The starting design was a 64-residue minibinder against a DUF86 domain-containing protein from Nitrososphaerota. All structures and binding outcomes here are predictions, with no measured affinities behind them.

Target sequence: MGKKAPMWAPSKKELEKILEVDNVHELFLVGQVCIERILEKILEKKFNIPLEALDDPMIMWSQKYLILEKSGLLKGSVKKNVRLINSIRNRYAHRLKPDEKAIENNIRELDYLGASIIGIKCTKFEKYRVCVISTFSALEKMLKK

Starting binder: PSDEERKKNFQEGIEELVKKHGVTEEELEEVKEYVREVNGELSPLEFARKLFYYLVYFILANKV

Predicted structure:
């Protein structure tokens, strides 16, 4: 009698990667990588596009995002968060010194997607991690439908 | 912050999430059991930290 993972349960690998980071820069780099991968899995499941085809470096993140947005699968606050997390990652990855004010503004626009942590005593960093995890969780829910 | 302070912050966060989202004792125990199964033996701090984030997953799937 083996136990099956509950439907709410996270993908352990990706959650562990997000939980292992110890700074804001790495959080958004790892978070964006995890999010892009799940966008690809949604594209595979919903549009029968093989994951191998989506690994082509000529297939840009923006194209993956646009397909899901125009199809109506990616909408509302989840869509906003996916876009913002990618923007934050791009600003950190820029070869010039990151514009910390612009990054902070993008971070402020992130939504907790209903998992309110208002009034919870945690660091700014842990609050940012909640937003990344909430976004990833919402996308995983779309995949598991 | 010290490991003990971090643990207490996560424990308080868990309590707030449970209260705000109407997580039952049975539901919370289910999440705890899953954290133990997947992660094995954890320090008190690591257990509190992982439970906090697994609970966020649970809430998004079942309460929102």
């Amino acid at each position: 009698m083996g136990k099956k993972a509950p439907m709410w349960a996270p993908s352990k690998k990706e959650l562990e990667k997000i939980l292992e980071v110890d700074n804001v820069h790495e959080l958004f780099l790892v978070g964006q990588v995890c999010i892009e991968r799940i966008l690809e899995k949604i594209l595979e499941k919903k549009f029968n596009i093989p994951l191998e085809a989506l690994d082509d470096p000529m297939i840009m993140w923006s194209q993956k995002y646009l397909i899901l947005e125009k199809s109506g699968l990616l909408k509302g606050s989840v869509k906003k968060n996916v876009r913002l997390i990618n923007s934050i990652r791009n600003r950190y990855a820029h070869r010039l010194k990151p514009d910390e004010k612009a990054i902070e503004n993008n971070i402020r626009e992130l939504d907790y997607l209903g998992a309110s942590i208002i009034g919870i005593k945690c660091t700014k960093f842990e609050k940012y991690r909640v937003c990344v995890i909430s976004t990833f969780s919402a996308l995983e829910k779309m995949l598991k439908k | 912050p010290s490991d003990e302070e971090r643990k207490k912050n996560f424990q308080e966060g868990i309590e707030e999430l449970v209260k705000k989202h109407g997580v039952t004792e049975e539901e919370l125990e289910e999440v705890k059991e899953y954290v133990r199964e997947v992660n094995g033996e954890l320090s008190p701090l690591e257990f509190a930290r992982k439970l906090f984030y697994y609970l966020v997953y649970f809430i998004l799937a079942n309460k929102v």

The binder's third helix supplied much of the modelled interface. Its Tyr53 lay against target Leu19, Arg129, Val130 and Ile133, while its Tyr57 sat among target Pro10, Leu15, Ile133 and Ser137. Glu30, Val31 and Tyr34 of binder helix 2 joined Phe58 and Ala61 of helix 3 around target Trp8, a loop residue. Helix 1 touched target Glu126 and Ile117.

Each step mutated the baseline, meaning the best binder so far, and was compared with it.

## Step 1: p.Val31Met

As a result of p.Val31Met, predicted affinity toward the target fell. In binder helix 2, methionine rested against target Trp8 just as valine had. Elsewhere, binder Glu30 reached target Pro6, but binder Tyr53 lost its hydrogen bond to target Arg129. The longer, more flexible side chain found no new partner and may have fitted less neatly. The baseline stayed.

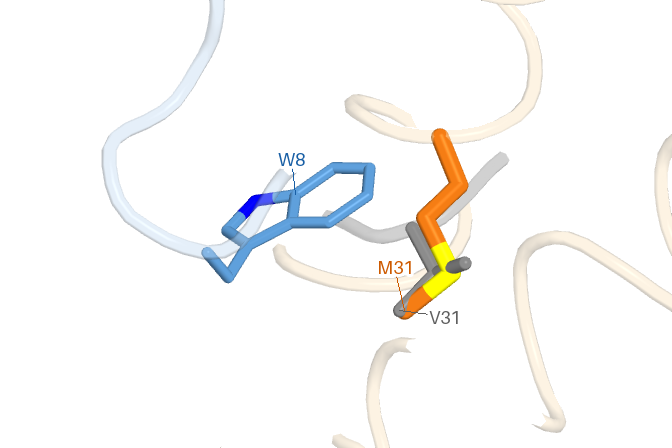
The p.Val31Met site beside target Trp8, with the old side chain gray, the new one orange and target residues blue. The close-ups each come from a single predicted structure, whose polar contacts are dashed; some don't hold up in repeat predictions, and the text doesn't count them.

## Step 2: p.Tyr53Asp

Given p.Tyr53Asp, the model expected diminished binding. Aspartate in helix 3 formed a salt bridge with target Arg129 and still touched Leu19. However, it gave up tyrosine's contacts with target Val130 and Ile133, and put a negative charge near Glu126, formerly a hydrogen-bond partner. Lost nonpolar contact and charge repulsion probably outweighed the salt bridge. Tyrosine was retained.

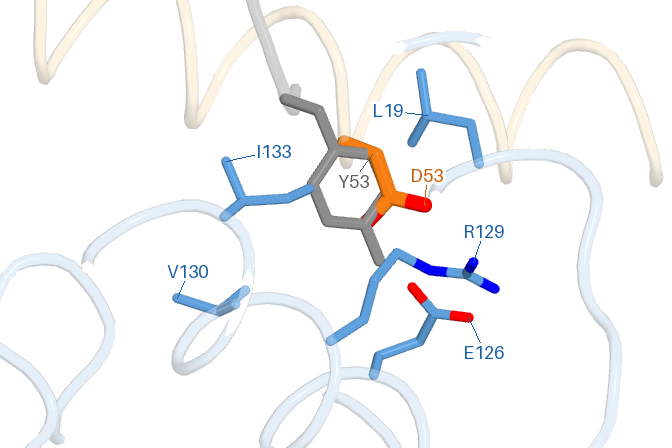
The p.Tyr53Asp site with target Leu19, Glu126, Arg129, Val130 and Ile133.

## Step 3: p.Gly13Ser and p.Glu37Gly

With p.Gly13Ser and p.Glu37Gly, the binder was predicted to grip the target about the same. In helix 1, Ser13 hydrogen-bonded to the backbone of target Lys121, where glycine had had no lasting partner. In helix 2, removing Glu37 ended a glancing contact with target Lys3. A backbone hydrogen bond from binder Leu60 to target Lys141 also disappeared, so small gains and losses may have cancelled. Neither mutation was kept.

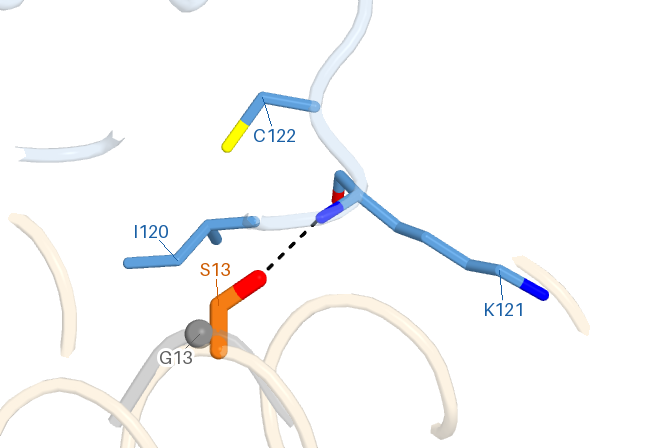
The p.Gly13Ser site with target Ile120, Lys121 and Cys122.

## Step 4: p.His21Leu

Judged against the baseline, p.His21Leu conferred diminished predicted binding. Histidine in helix 1 had made no persistent target contact, whereas leucine grazed target Ser116 and Ile117. Binder Phe52 also reached target Ile120. These contacts did not explain the decline, and the mutation was dropped.

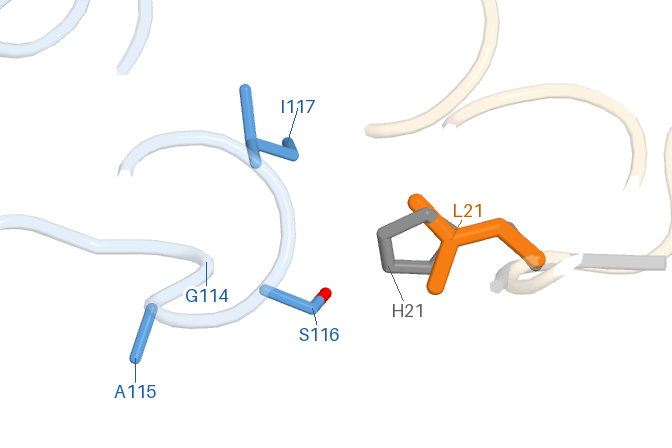
The p.His21Leu site beside the target loop from Gly114 to Ile117.

## Step 5: p.Glu30Ile and p.Val64Asn

Looked at p.Glu30Ile with p.Val64Asn. Predicted call: reduced binding. Glu30 in helix 2 had hydrogen-bonded to target Trp8, whose indole can donate to a carboxylate. Isoleucine has no side-chain acceptor and only brushed that residue. At the binder's tail, Asn64 skimmed target Lys141 as valine had, and Ile117 too. The missing hydrogen bond was a plausible cause, though the mutations were not separated. Both were discarded.

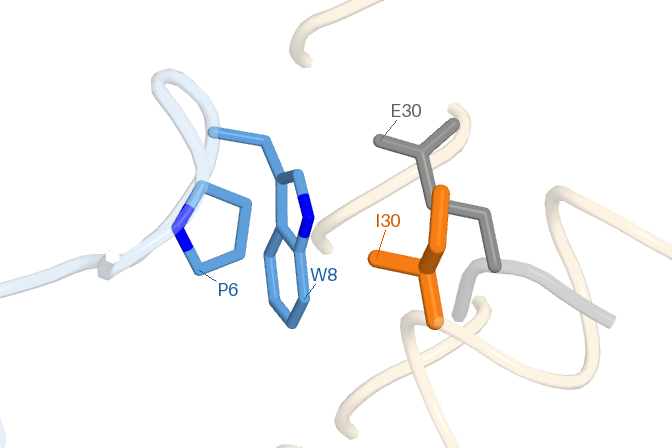
The p.Glu30Ile site with target Pro6 and Trp8.

## Step 6: p.Phe10Ala and p.Lys20Thr

As a result of p.Phe10Ala and p.Lys20Thr, some computed affinity was lost. In helix 1, Phe10 had leaned on target Glu126, and Lys20 had lightly touched target Ser116 and Ile117. Neither replacement held a target contact, and binder Tyr53 parted from target Val130. Shortening both side chains may have left this edge of the interface less supported. The baseline stood.

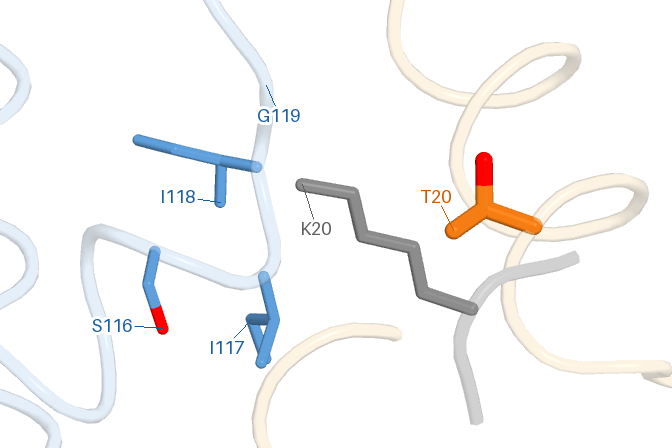
The p.Lys20Thr site beside the target loop from Ser116 to Gly119.

## Step 7: p.Ala61Phe and p.Val64Leu

Given p.Ala61Phe and p.Val64Leu, the model expected essentially unaltered binding. Near the end of helix 3, Ala61 had met only target Trp8, while the phenyl ring also reached Met7 and Lys141. Binder Leu64, like valine, made only passing contact with target Lys141. The broader contact brought no clear benefit in this pairing, and the pair was not adopted.

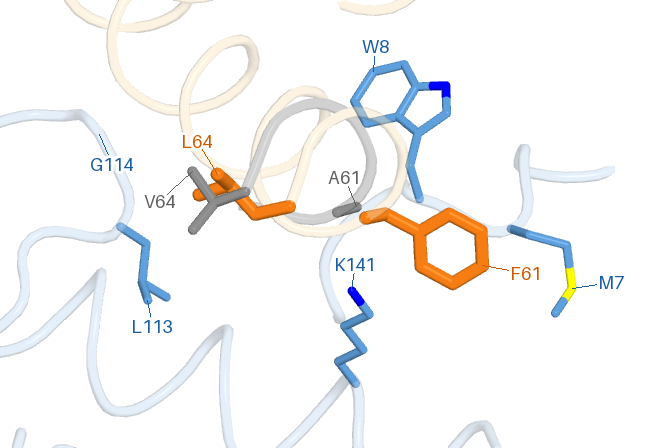
The p.Ala61Phe and p.Val64Leu sites with target Met7, Trp8, Leu113, Gly114 and Lys141.

## Step 8: p.Lys8Arg and p.Ala61Phe

With p.Lys8Arg and p.Ala61Phe, the modelled binder gripped the target better. Phe61 again extended alanine's contact with target Trp8 to Met7 and Lys141, this time adding a backbone hydrogen bond to Lys141. An aromatic ring suits such neighbours, including the hydrocarbon stretch of a lysine. Binder position 8, in helix 1, had no stable target partner before or after. Since Phe61 had made little difference alongside Leu64, the gain could only be assigned to the pair. Both mutations entered the baseline.

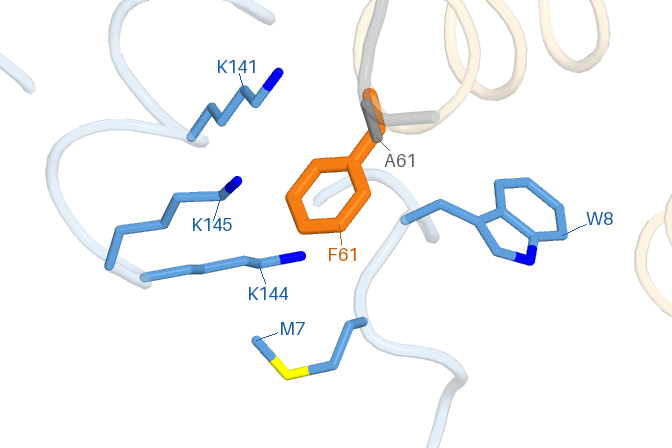
The p.Ala61Phe site with target Met7, Trp8, Lys141, Lys144 and Lys145.

## Step 9: p.Phe52Ala and p.Phe61Met

Judged against the baseline, p.Phe52Ala and p.Phe61Met conferred greatly diminished predicted binding. Ala52 lost the ring's contact with target Val130. Met61 lay against target Lys141 and Lys144, giving up Met7, Trp8 and the backbone hydrogen bond. Binder helix 1 also lost contacts with target Ile118 and Ile120. Taking both rings from helix 3 probably removed useful nonpolar surface, although each mutation's share was unknown. Both phenylalanines stayed.

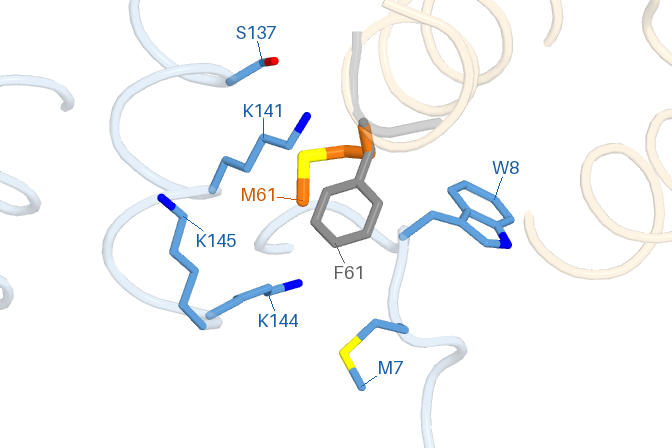
The p.Phe61Met site with target Met7, Trp8, Lys141 and Lys144.

## Step 10: p.Leu60Pro

Looked at p.Leu60Pro. Predicted call: greatly enhanced binding. Proline kept leucine's contacts with target Ala115 and Ser134 and exchanged Leu113 for Ser137. Binder Val56 now met target Ile133, binder Ile59 met target Ala115, and binder His21 hydrogen-bonded to the backbone of target Gly114. Proline usually disrupts helices, but near the end of helix 3 that cost may have been modest, and its compact ring may have let the surfaces settle closer. This became the baseline.

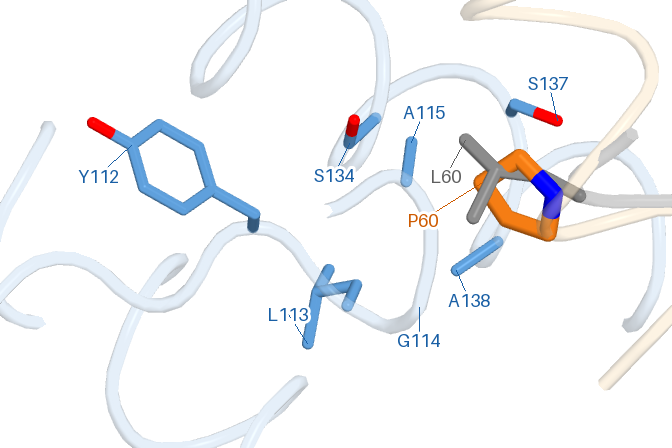
The p.Leu60Pro site with target Leu113, Gly114, Ala115, Ser134 and Ser137.

## Step 11: p.Glu30Val and p.Tyr53Glu

As a result of p.Glu30Val and p.Tyr53Glu, predicted affinity dropped sharply. Val30 lost the hydrogen bond and packing with target Trp8 and merely grazed Ala5. Glu53 formed a salt bridge with target Arg129 and kept Leu19, but no longer reached Ile133. The effects were not separable, yet they echoed steps 2 and 5, suggesting that a salt bridge was a poor trade for the ring and that target Trp8 preferred an acceptor here. Neither mutation was kept.

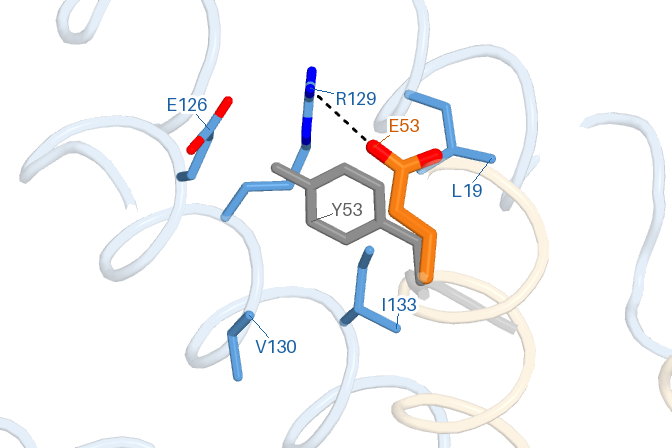
The p.Tyr53Glu site with target Leu19, Glu126, Arg129, Val130 and Ile133.

## Step 12: p.Tyr54Met and p.Tyr57Lys

Given p.Tyr54Met and p.Tyr57Lys, the model expected much weaker binding. In helix 3, Tyr54 had covered target Pro10 and Leu15 and hydrogen-bonded to Glu16. Binder Tyr57 had nestled among target Trp8, Pro10, Ile133 and Phe136, with hydrogen bonds to Ser137 and Glu140. The variant could not be placed reliably on the target, so its contacts were unknown. Removing both rings and bringing a charge to a largely nonpolar site plausibly undermined the interface. The baseline was unchanged.

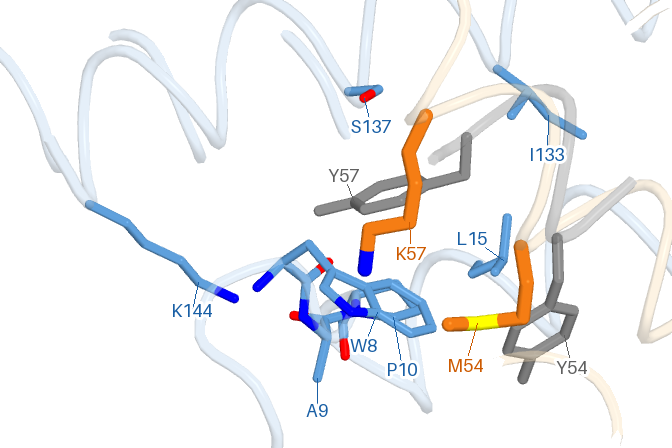
The p.Tyr54Met and p.Tyr57Lys variant laid onto the earlier pose, with target Trp8, Pro10, Leu15, Ile133 and Ser137.

## Step 13: p.Phe10His

With p.Phe10His, the binder was expected to hold the target about as well as before. Phenylalanine in helix 1 had rested on target Glu126, which histidine scarcely reached. Close packing there seemed dispensable, at least while a ring remained. Phe10 stayed in the baseline.

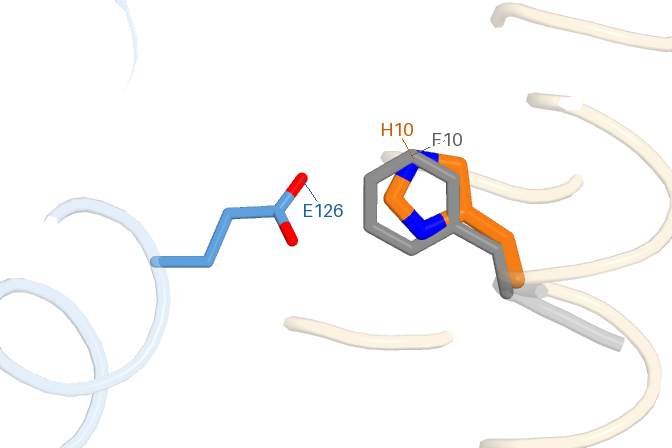
The p.Phe10His site beside target Glu126.

## Step 14: p.Glu37Phe and p.Phe58Trp

Judged against the baseline, p.Glu37Phe and p.Phe58Trp conferred far poorer computed binding. Glu37 in helix 2 had brushed target Met1, and phenylalanine found no lasting partner. In helix 3, Trp58 lost its predecessor's packing with target Trp8 and only skimmed Lys141. The binder shifted, and helix 1 lost contacts with target Ile118, Ile120 and Glu126. The indole may have been too bulky, though Phe37 could also have contributed. Both were discarded.

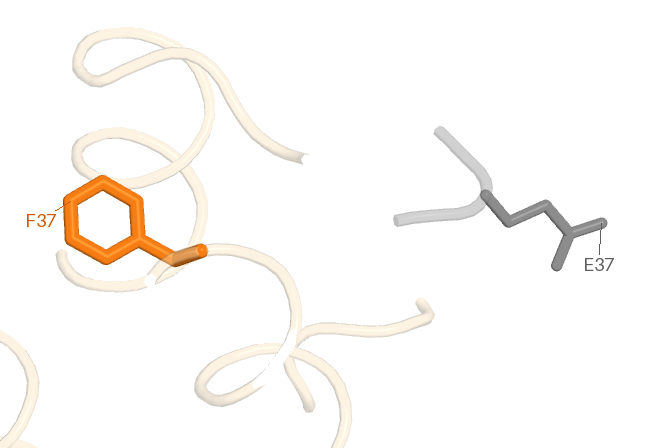
The p.Glu37Phe site with the old binder laid onto the new pose and no target residue near enough to draw.

## Step 15: p.Arg49Glu and p.Pro60Val

Looked at p.Arg49Glu with p.Pro60Val. Predicted call: enhanced binding. Arg49 in helix 3 had hydrogen-bonded to the backbone of target Leu19 but sat near the similarly positive target Arg129. Glutamate replaced that arrangement with a salt bridge to Arg129. Binder Val60 kept target Ser134 and Ser137 and traded Ala115 for Ala138, while binder Phe52 gained target Ile120 and Cys122. Matching the charge while keeping position 60 compact could explain the gain, but neither mutation was tried alone. Both were carried forward.

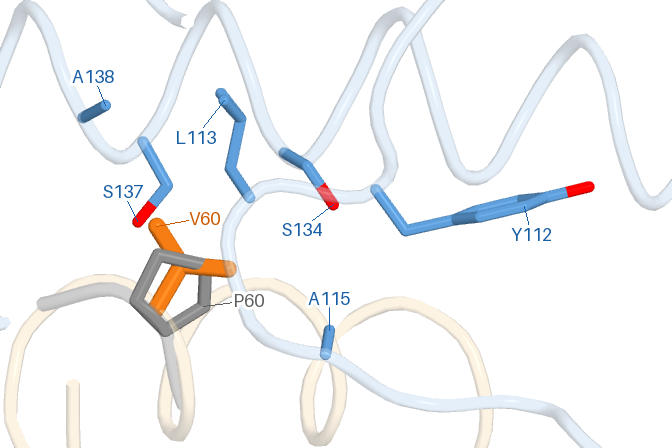
The p.Pro60Val site with target Ala115, Ser134, Ser137 and Ala138.

## Step 16: p.Tyr53His and p.Val60Gln

As a result of p.Tyr53His and p.Val60Gln, modelled affinity declined. His53 kept most of tyrosine's partners and hydrogen-bonded to target Glu126, but lost Val130. Binder Gln60 added target Leu113 to valine's contacts and bonded to the target backbone at Gly114 and Ala115. Binder Glu49 also came near the negative target Glu126. The new hydrogen bonds may not have repaid that repulsion and the cost of taking polar groups out of water. The baseline stayed.

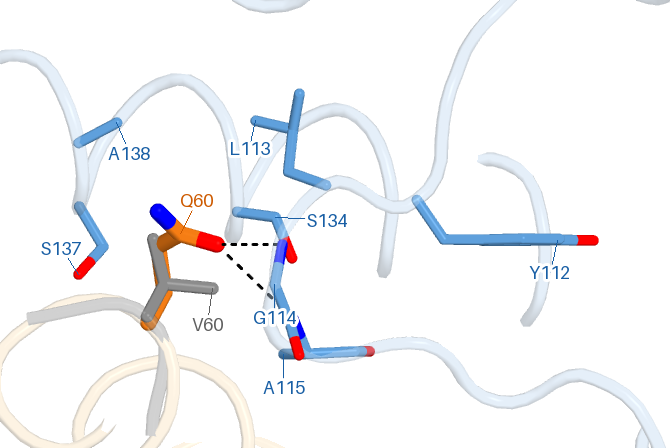
The p.Val60Gln site with target Leu113, Gly114, Ala115, Ser134, Ser137 and Ala138.

## The resulting design

The best design came from step 15 and was predicted to bind far better than the start, with a confidently modelled interface. Relative to the start, it carried p.Lys8Arg, p.Arg49Glu, p.Leu60Val and p.Ala61Phe.

Final binder: PSDEERKRNFQEGIEELVKKHGVTEEELEEVKEYVREVNGELSPLEFAEKLFYYLVYFIVFNKV

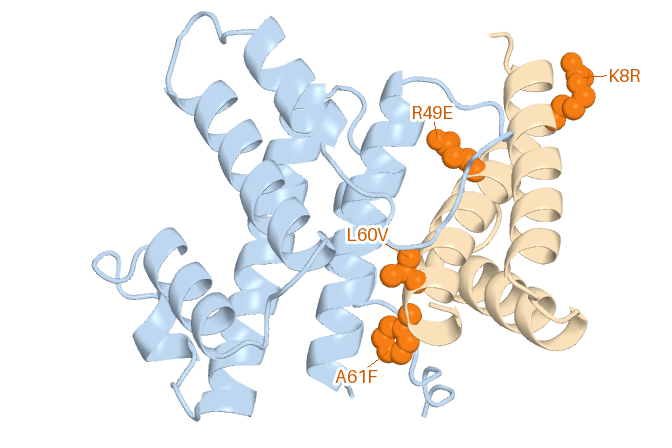
The final complex, with the target pale blue, the binder pale orange and side chains that differ from the start as orange spheres.

The predictions favored an aromatic binder helix 3. Tyr53 covered target Leu19, Val130 and Ile133, while Tyr54 and Tyr57 combined ring packing with hydrogen bonds to target Glu16 and Glu140, respectively. Binder Phe52 met target Val130, and binder Phe58 and Phe61 bordered target Trp8. Of these positions, only 53 was mutated alone, so support for the rest came from paired mutations.

Around that core, the predictions favored a compact nonpolar residue, proline or valine, at binder position 60, facing target Ser134 and Ser137. Paired mutations also pointed to glutamate at position 30, accepting a hydrogen bond from target Trp8, and at position 49, opposite target Arg129.

They disfavored replacing binder Tyr53 with an acid and putting leucine at 21 or methionine at 31. Less directly, they argued against stripping the other rings from helix 3, enlarging Phe58, making position 30 nonpolar or shortening positions 10 and 20 together. A new salt bridge or hydrogen bond was not enough to preserve predicted binding when aromatic packing was given up.